The target is a putative pterin-4-alpha-carbinolamine dehydratase from Phycisphaerales.

Target sequence: MSTTPIKLADAQVSARLEEHPEWSRENHALTRTFVFVDFDQAFVFMSKVAEIAKQMNHHPDWQNRYNKLTINLTTHDVDGISELDFEMMQKIDALLDC

Starting binder: SEEVRMQQVEAMMAQVAELVKRPGLSEETVEGLLALAEALRLALEKLKSNPGRSARGKAEVKELRKAVYRRYNAVKEEARQQ

Predicted structure:
Amino acid sequence: MSTTPIKLADAQVSARLEEHPEWSRENHALTRTFVFVDFDQAFVFMSKVAEIAKQMNHHPDWQNRYNKLTINLTTHDVDGISELDFEMMQKIDALLDC
Amino acid sequence: SEEVRMQQVEAMMAQVAELVKRPGLSEETVEGLLALAEALRLALEKLKSNPGRSARGKAEVKELRKAVYRRYNAVKEEARQQ
Repeated sequence: MSTTPIKLADAQVSARLEEHPEWSRENHALTRTFVFVDFDQAFVFMSKVAEIAKQMNHHPDWQNRYNKLTINLTTHDVDGISELDFEMMQKIDALLDC
Repeated sequence: SEEVRMQQVEAMMAQVAELVKRPGLSEETVEGLLALAEALRLALEKLKSNPGRSARGKAEVKELRKAVYRRYNAVKEEARQQ
């Protein structure tokens, strides 16, 4: 496996995001805000995302404020968005479908 | 989980309710977004009523959720350009 992911072109990112309208592109990252009933539910979700991050060895840039969680996915090694970010995005969204 | 999924749908519905209050949006634009949101709400009620045969219902909800977000994003951009 390559140790360095490949930066996706802006057009590639835009086209991929058309299939994932819950996410947007902001400041060189894929971004989504999740809203929960309370902090406990937000923290449980964060714990599940943390497990994904450990498995992928790829970690989000995120902010939590009580019941709100904003997740930003970017690949610092390429100063942009890579397939790793879309893979993580899909795994995070899959948590909602279970 | 289903509970967490429902929380995200409810949050999105609240965002739709706030967006349609903005001035400058045409009646057609507002009605179109509200119709999609209502379709999603009905699909969710149907899914909750038939949990044991839910694969088709889950797929319908997923596609409607995407359609609502797409329309919401387009309407939000229209409102921004006002």

Every complex described here is a computer model, and every binding outcome is a prediction rather than a measurement.

In the binder, loop residue S1 makes a backbone hydrogen bond with target L95, while Q8 in helix 1 rests against target F34 and L96 and hydrogen-bonds to the V35 backbone. Could S1D with Q8R weaken the interaction?

Prediction: Yes, it likely weakens it greatly. The variant has no reliable modeled placement. Arginine may fit poorly where glutamine's amide meets the target backbone, though S1D could also be responsible.

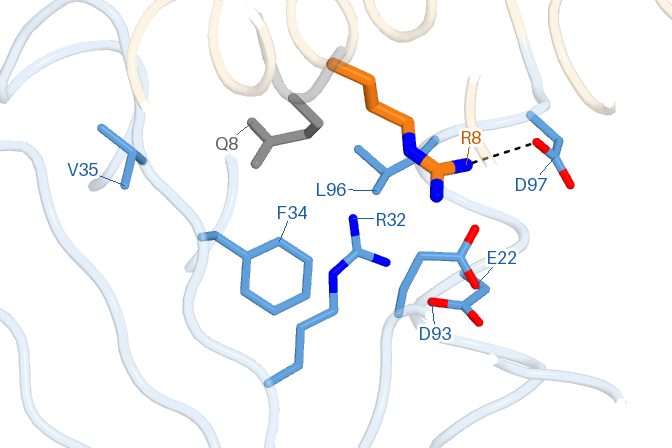
Binder mutation Q8R near target F34, V35 and L96, with the old side chain gray, the new one orange and target residues blue. Throughout, dashed lines are the polar contacts of just the one model drawn; some don't hold up in repeat predictions, and the text doesn't count them.

In binder helix 1, V4 nestles against target F36, F45 and L96, and Q7 touches target F36 and V37, hydrogen-bonding to the latter's backbone. Do V4A and Q7R make the binder stick better?

Prediction: No, binding becomes much worse, and no dependable complex emerges. A shrunken hydrophobic contact or a lost amide could each contribute.

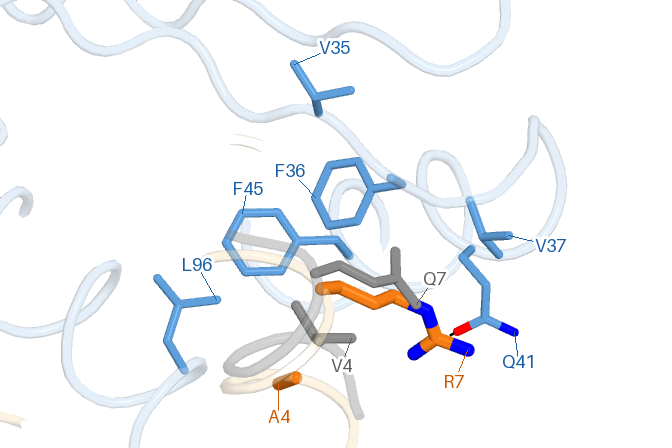
Binder mutations Q7R and V4A near target F36, V37, F45 and L96.

Binder A11 in helix 1 lies against target V35, and N73 in helix 3 hydrogen-bonds to the backbone of target P21. True or false: A11G with N73M changes binding very little.

Prediction: False; binding deteriorates sharply, leaving the binder's position uncertain. Glycine may loosen the helix, and methionine cannot donate asparagine's side-chain hydrogen bond.

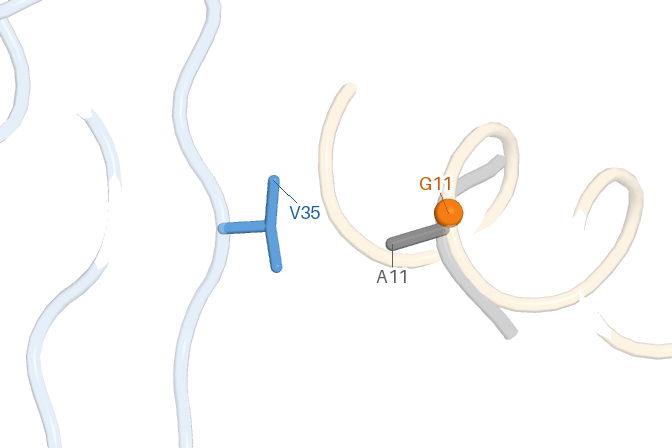
Binder mutation A11G beside target V35.

Binder E2 in helix 1 only grazes target C98, while A11 meets target V35. Could E2K with A11V weaken the interaction?

Prediction: Yes, it likely does. Both new residues keep the old contacts, but binder Q7 loses touch with target F36. Branched valine may nudge the helix aside.

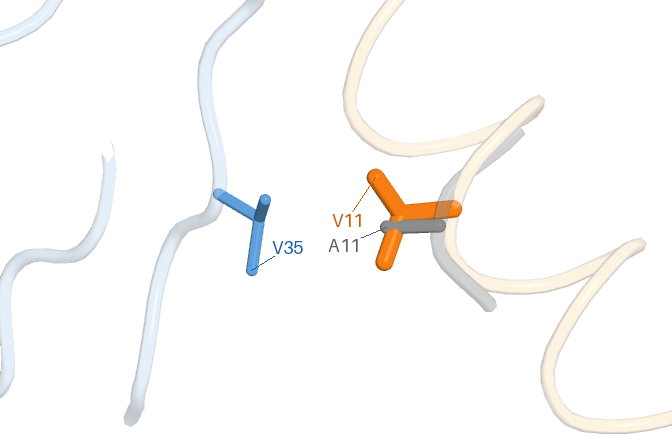
Binder mutation A11V beside target V35.

Neither M13 in binder helix 1 nor G57 in helix 3 makes lasting contact with the target. Do M13F and G57L help the binder stick?

Prediction: Yes, binding improves, and this variant becomes the running best. The contacts do not explain it: neither new residue engages the target, and binder R65 loses its salt bridge to target E22. The pair may steady the binder's own fold.

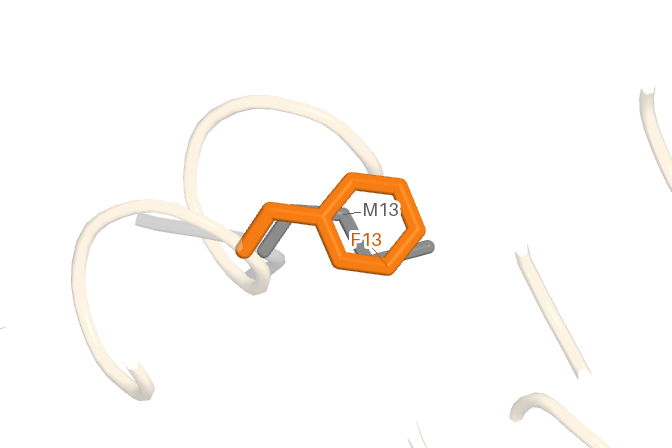
Binder mutation M13F, with no target residue close enough to draw.

Binder R5 in helix 1 leans on target L96, while S49 in helix 2 has no regular target partner. True or false: compared with the running best, R5A with S49A changes binding very little.

Prediction: True, so the running best stays. A5 still reaches target L96 and A49 remains unengaged, although a backbone hydrogen bond between binder S1 and target C98 disappears. The long arginine seems dispensable in this setting.

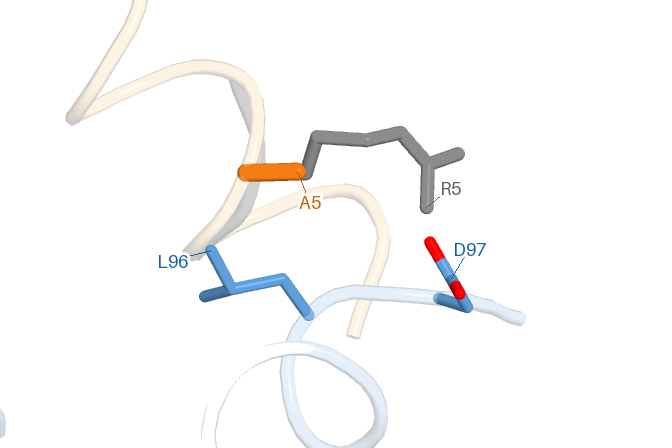
Binder mutation R5A near target L96 and D97.

Binder Q7 now touches target F36 and V37 and hydrogen-bonds to Q41 and the V37 backbone. Binder A11 meets target V35, and Y69 in helix 3 covers target P21 and E22. Could Q7M, A11L and Y69F weaken the interaction?

Prediction: Yes, probably by a wide margin. L11 and F69 keep the same partners, but M7 touches only target V35. Losing glutamine's hydrogen bonds is a plausible cause, though the three mutations are not separated.

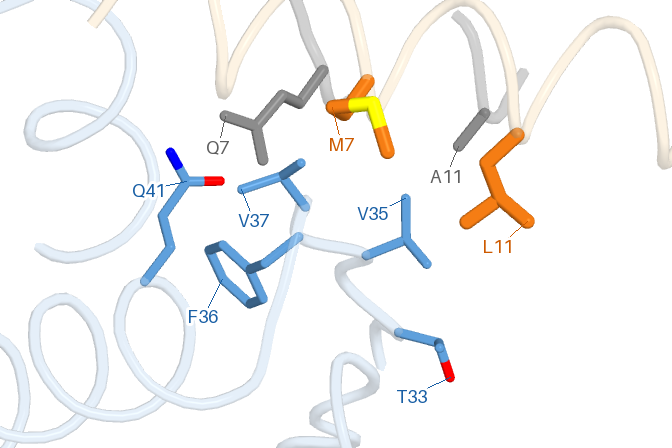
Binder mutations Q7M and A11L near target V35, F36, V37 and Q41.

Binder F13 has no stable target contact, while K66 in helix 3 rests on target P21 and hydrogen-bonds to the E19 backbone. Does the binder hold on better with F13M and K66R?

Prediction: No, binding gets worse. R66 keeps both contacts and adds a salt bridge to target E19, and binder R65 regains its bridge to target E22. Those gains do not account for the decline; M13 remains unengaged, but removing phenylalanine may cost internal packing.

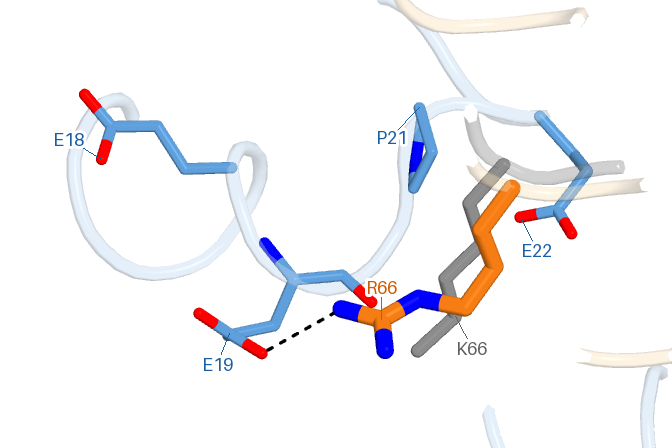
Binder mutation K66R near target E18, E19, P21 and E22.

Binder V4 sits against target F36, F45 and L96, whereas the binder's loop residue R22 and helix 3 residue R65 lack steady partners. True or false: V4A, R22E and R65S together change binding very little.

Prediction: False; binding improves, and all three enter the running best. A4 only brushes target F36 and L96, the other two stay unengaged, and binder K62 gains a salt bridge to target D97, which may help. V4A's tolerance here casts suspicion on Q7R in their earlier pairing, though the background differs.

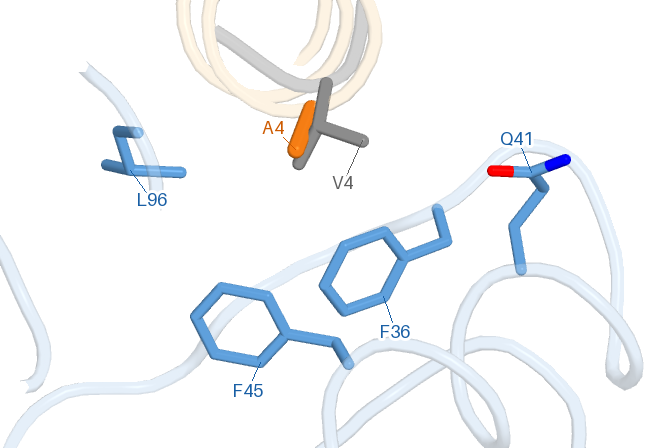
Binder mutation V4A near target F36, F45 and L96.

Binder R5 now touches target L96 and forms a salt bridge with D97, while Q8 still contacts target F34, L96 and the V35 backbone. Could R5L with Q8A weaken the interaction?

Prediction: Yes, it likely weakens it severely, with no trustworthy bound arrangement. Neither replacement can make the original polar contact. Since R5A was tolerated earlier, Q8A is the stronger suspect.

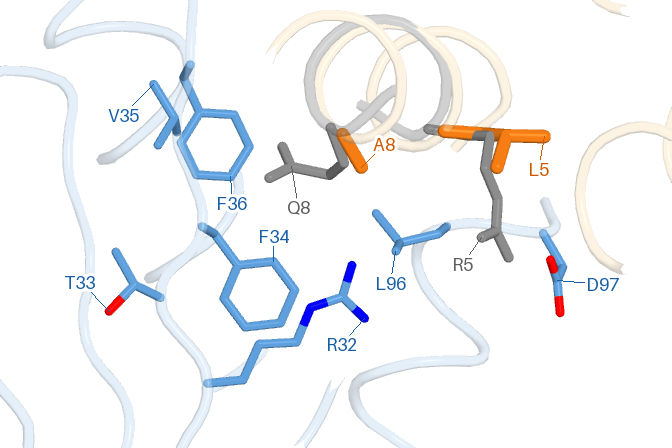
Binder mutations Q8A and R5L, overlaid on the earlier design's pose, near target F34, V35, L96 and D97.

Take the same binder residues, R5 by target L96 and D97, and Q8 by target F34, V35 and L96. Do the bulkier R5W and Q8V make the binder stick better?

Prediction: No, binding is far worse, and the placement is again unresolved. Extra hydrophobic bulk apparently cannot replace the salt bridge and hydrogen bond.

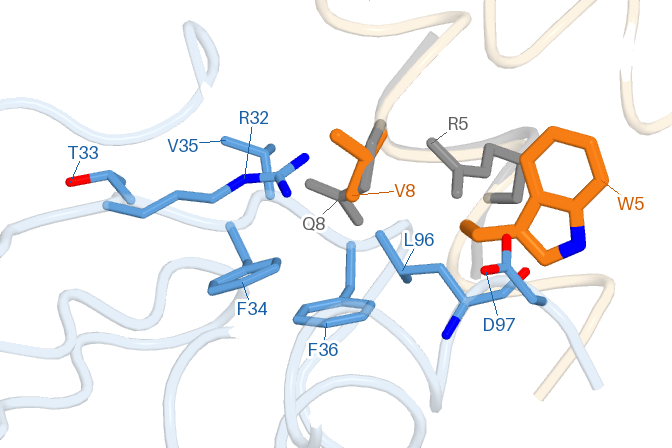
Binder mutations Q8V and R5W, overlaid on the earlier design's pose, near target F34, V35, L96 and D97.

Binder Q15 in helix 1 and A39 in helix 2 have no persistent target contacts. True or false: Q15E with A39E changes binding very little.

Prediction: False; binding improves, and both are carried forward in the running best. Neither glutamate engages the target, so the contacts offer no explanation.

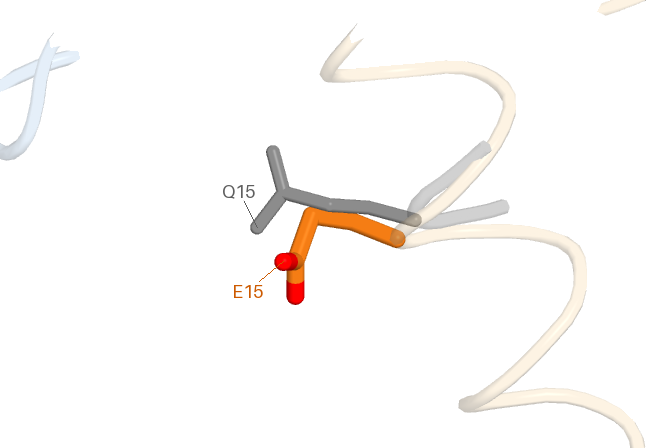
Binder mutation Q15E, with no target residue within drawing range.

Binder E2 skims target L96 and C98, while R70 in helix 3 lies on target P21 and hydrogen-bonds to the E18 backbone. Could E2M with R70D weaken the interaction?

Prediction: Yes, likely a great deal, and no convincing complex forms. Aspartate cannot donate arginine's hydrogen bond and may be repelled by target E18 and E19, though E2M could contribute.

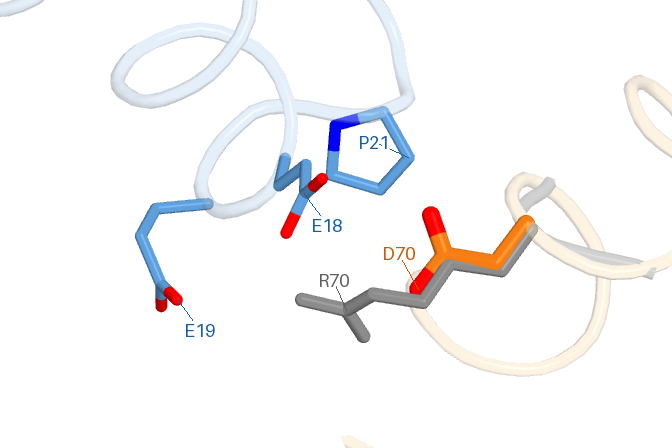
Binder mutation R70D, overlaid on the earlier design's pose, near target E18, E19 and P21.

Binder A4 lightly touches target F36 and L96, and Q8 contacts target F34, L96 and the V35 backbone. Binder K66 meets target P21, hydrogen-bonds to the E19 backbone and now forms a salt bridge with E22. Do A4F, Q8L and K66M tighten binding?

Prediction: No, binding worsens. F4 reaches target F36, V44, F45 and K48, L8 lies against target F34, V35 and L96, and binder Q7 gains contact with target Q41. But L8 makes no hydrogen bond, and M66 keeps only target P21. The added packing seemingly cannot repay the polar losses.

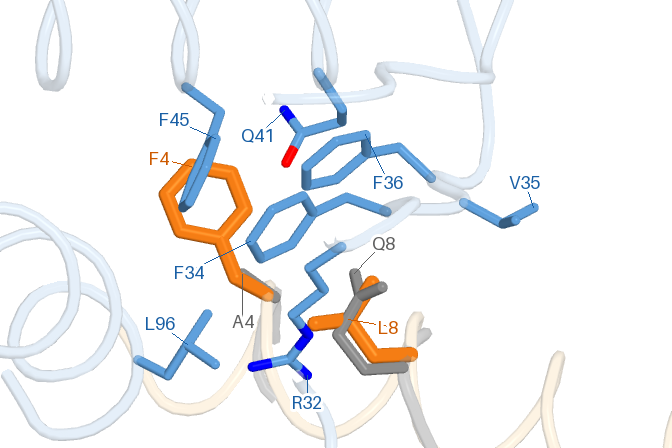
Binder mutations Q8L and A4F near target F34, V35, F36, F45 and L96.

Again, binder A4 borders target F36 and L96, and K66 engages target E19, P21 and E22. True or false: A4K with K66M changes binding very little.

Prediction: False; binding deteriorates drastically, with no settled placement. The previous variant also carried K66M yet stayed docked, suggesting that lysine suits the hydrophobic patch by binder position 4 poorly.

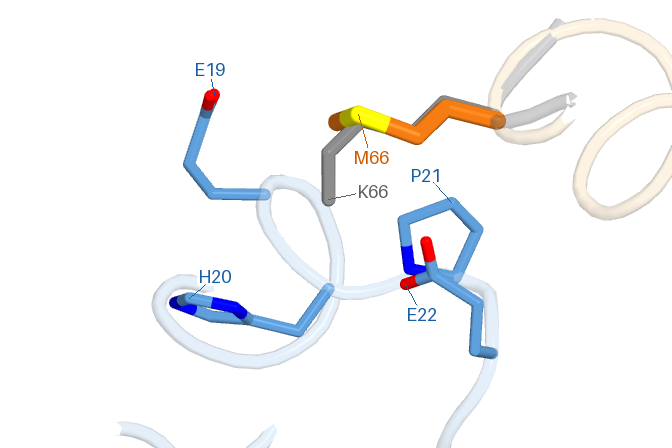
Binder mutation K66M, overlaid on the earlier design's pose, near target E19, P21 and E22.

Binder A11 still meets target V35, and Y69 covers target P21 and E22. Could A11F with Y69N weaken the interaction?

Prediction: Yes, it likely does. Both keep their partners, and binder E2 gains a backbone hydrogen bond with target C98. Phenylalanine may crowd V35, or asparagine may cover the proline less well than a ring does.

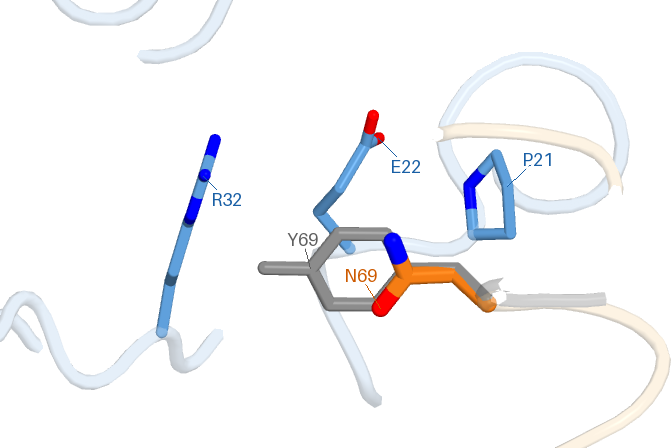
Binder mutation Y69N near target P21, E22 and R32.

The overall best design carries V4A, M13F, Q15E, R22E, A39E, G57L and R65S. It is predicted to bind far better than the starting binder, with a confidently modeled interface.

Final sequence: SEEARMQQVEAMFAEVAELVKEPGLSEETVEGLLALAEELRLALEKLKSNPGRSARLKAEVKELSKAVYRRYNAVKEEARQQ

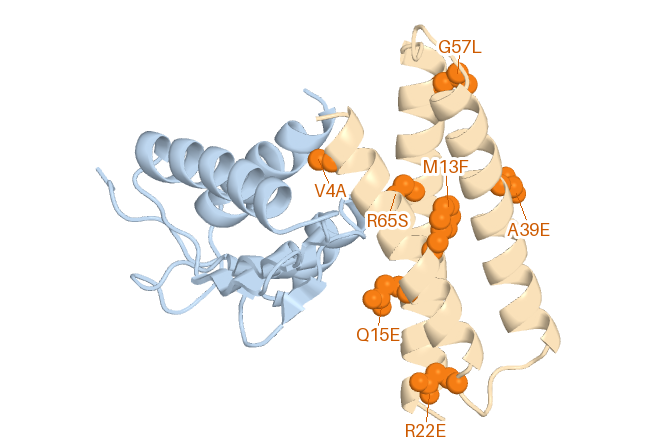
The whole final complex, with the target pale blue, the binder pale orange and side chains that differ from the start as orange spheres.

What does this target want? In binder helix 1, the predictions favor glutamines at 7 and 8, which hydrogen-bond to the backbone of target V37 and V35 while resting on hydrophobic neighbors. They favor alanine at 11 against target V35 and accept it at 4. Binder S1 holds the target L95 backbone, and positive R5 and K62 pair with target D97.

In helix 3, they favor K66, R70 and N73 as hydrogen-bond donors to the target backbone at E19, E18 and P21, with K66 also pairing with target E22 and aromatic Y69 covering P21.

They argue against replacing these polar anchors with hydrophobic side chains, enlarging position 11, or placing lysine at 4 or an acid at 70. Because mutations came in groups, these preferences are inferences. Positions outside the interface deserve attention too, since every predicted gain included mutations there.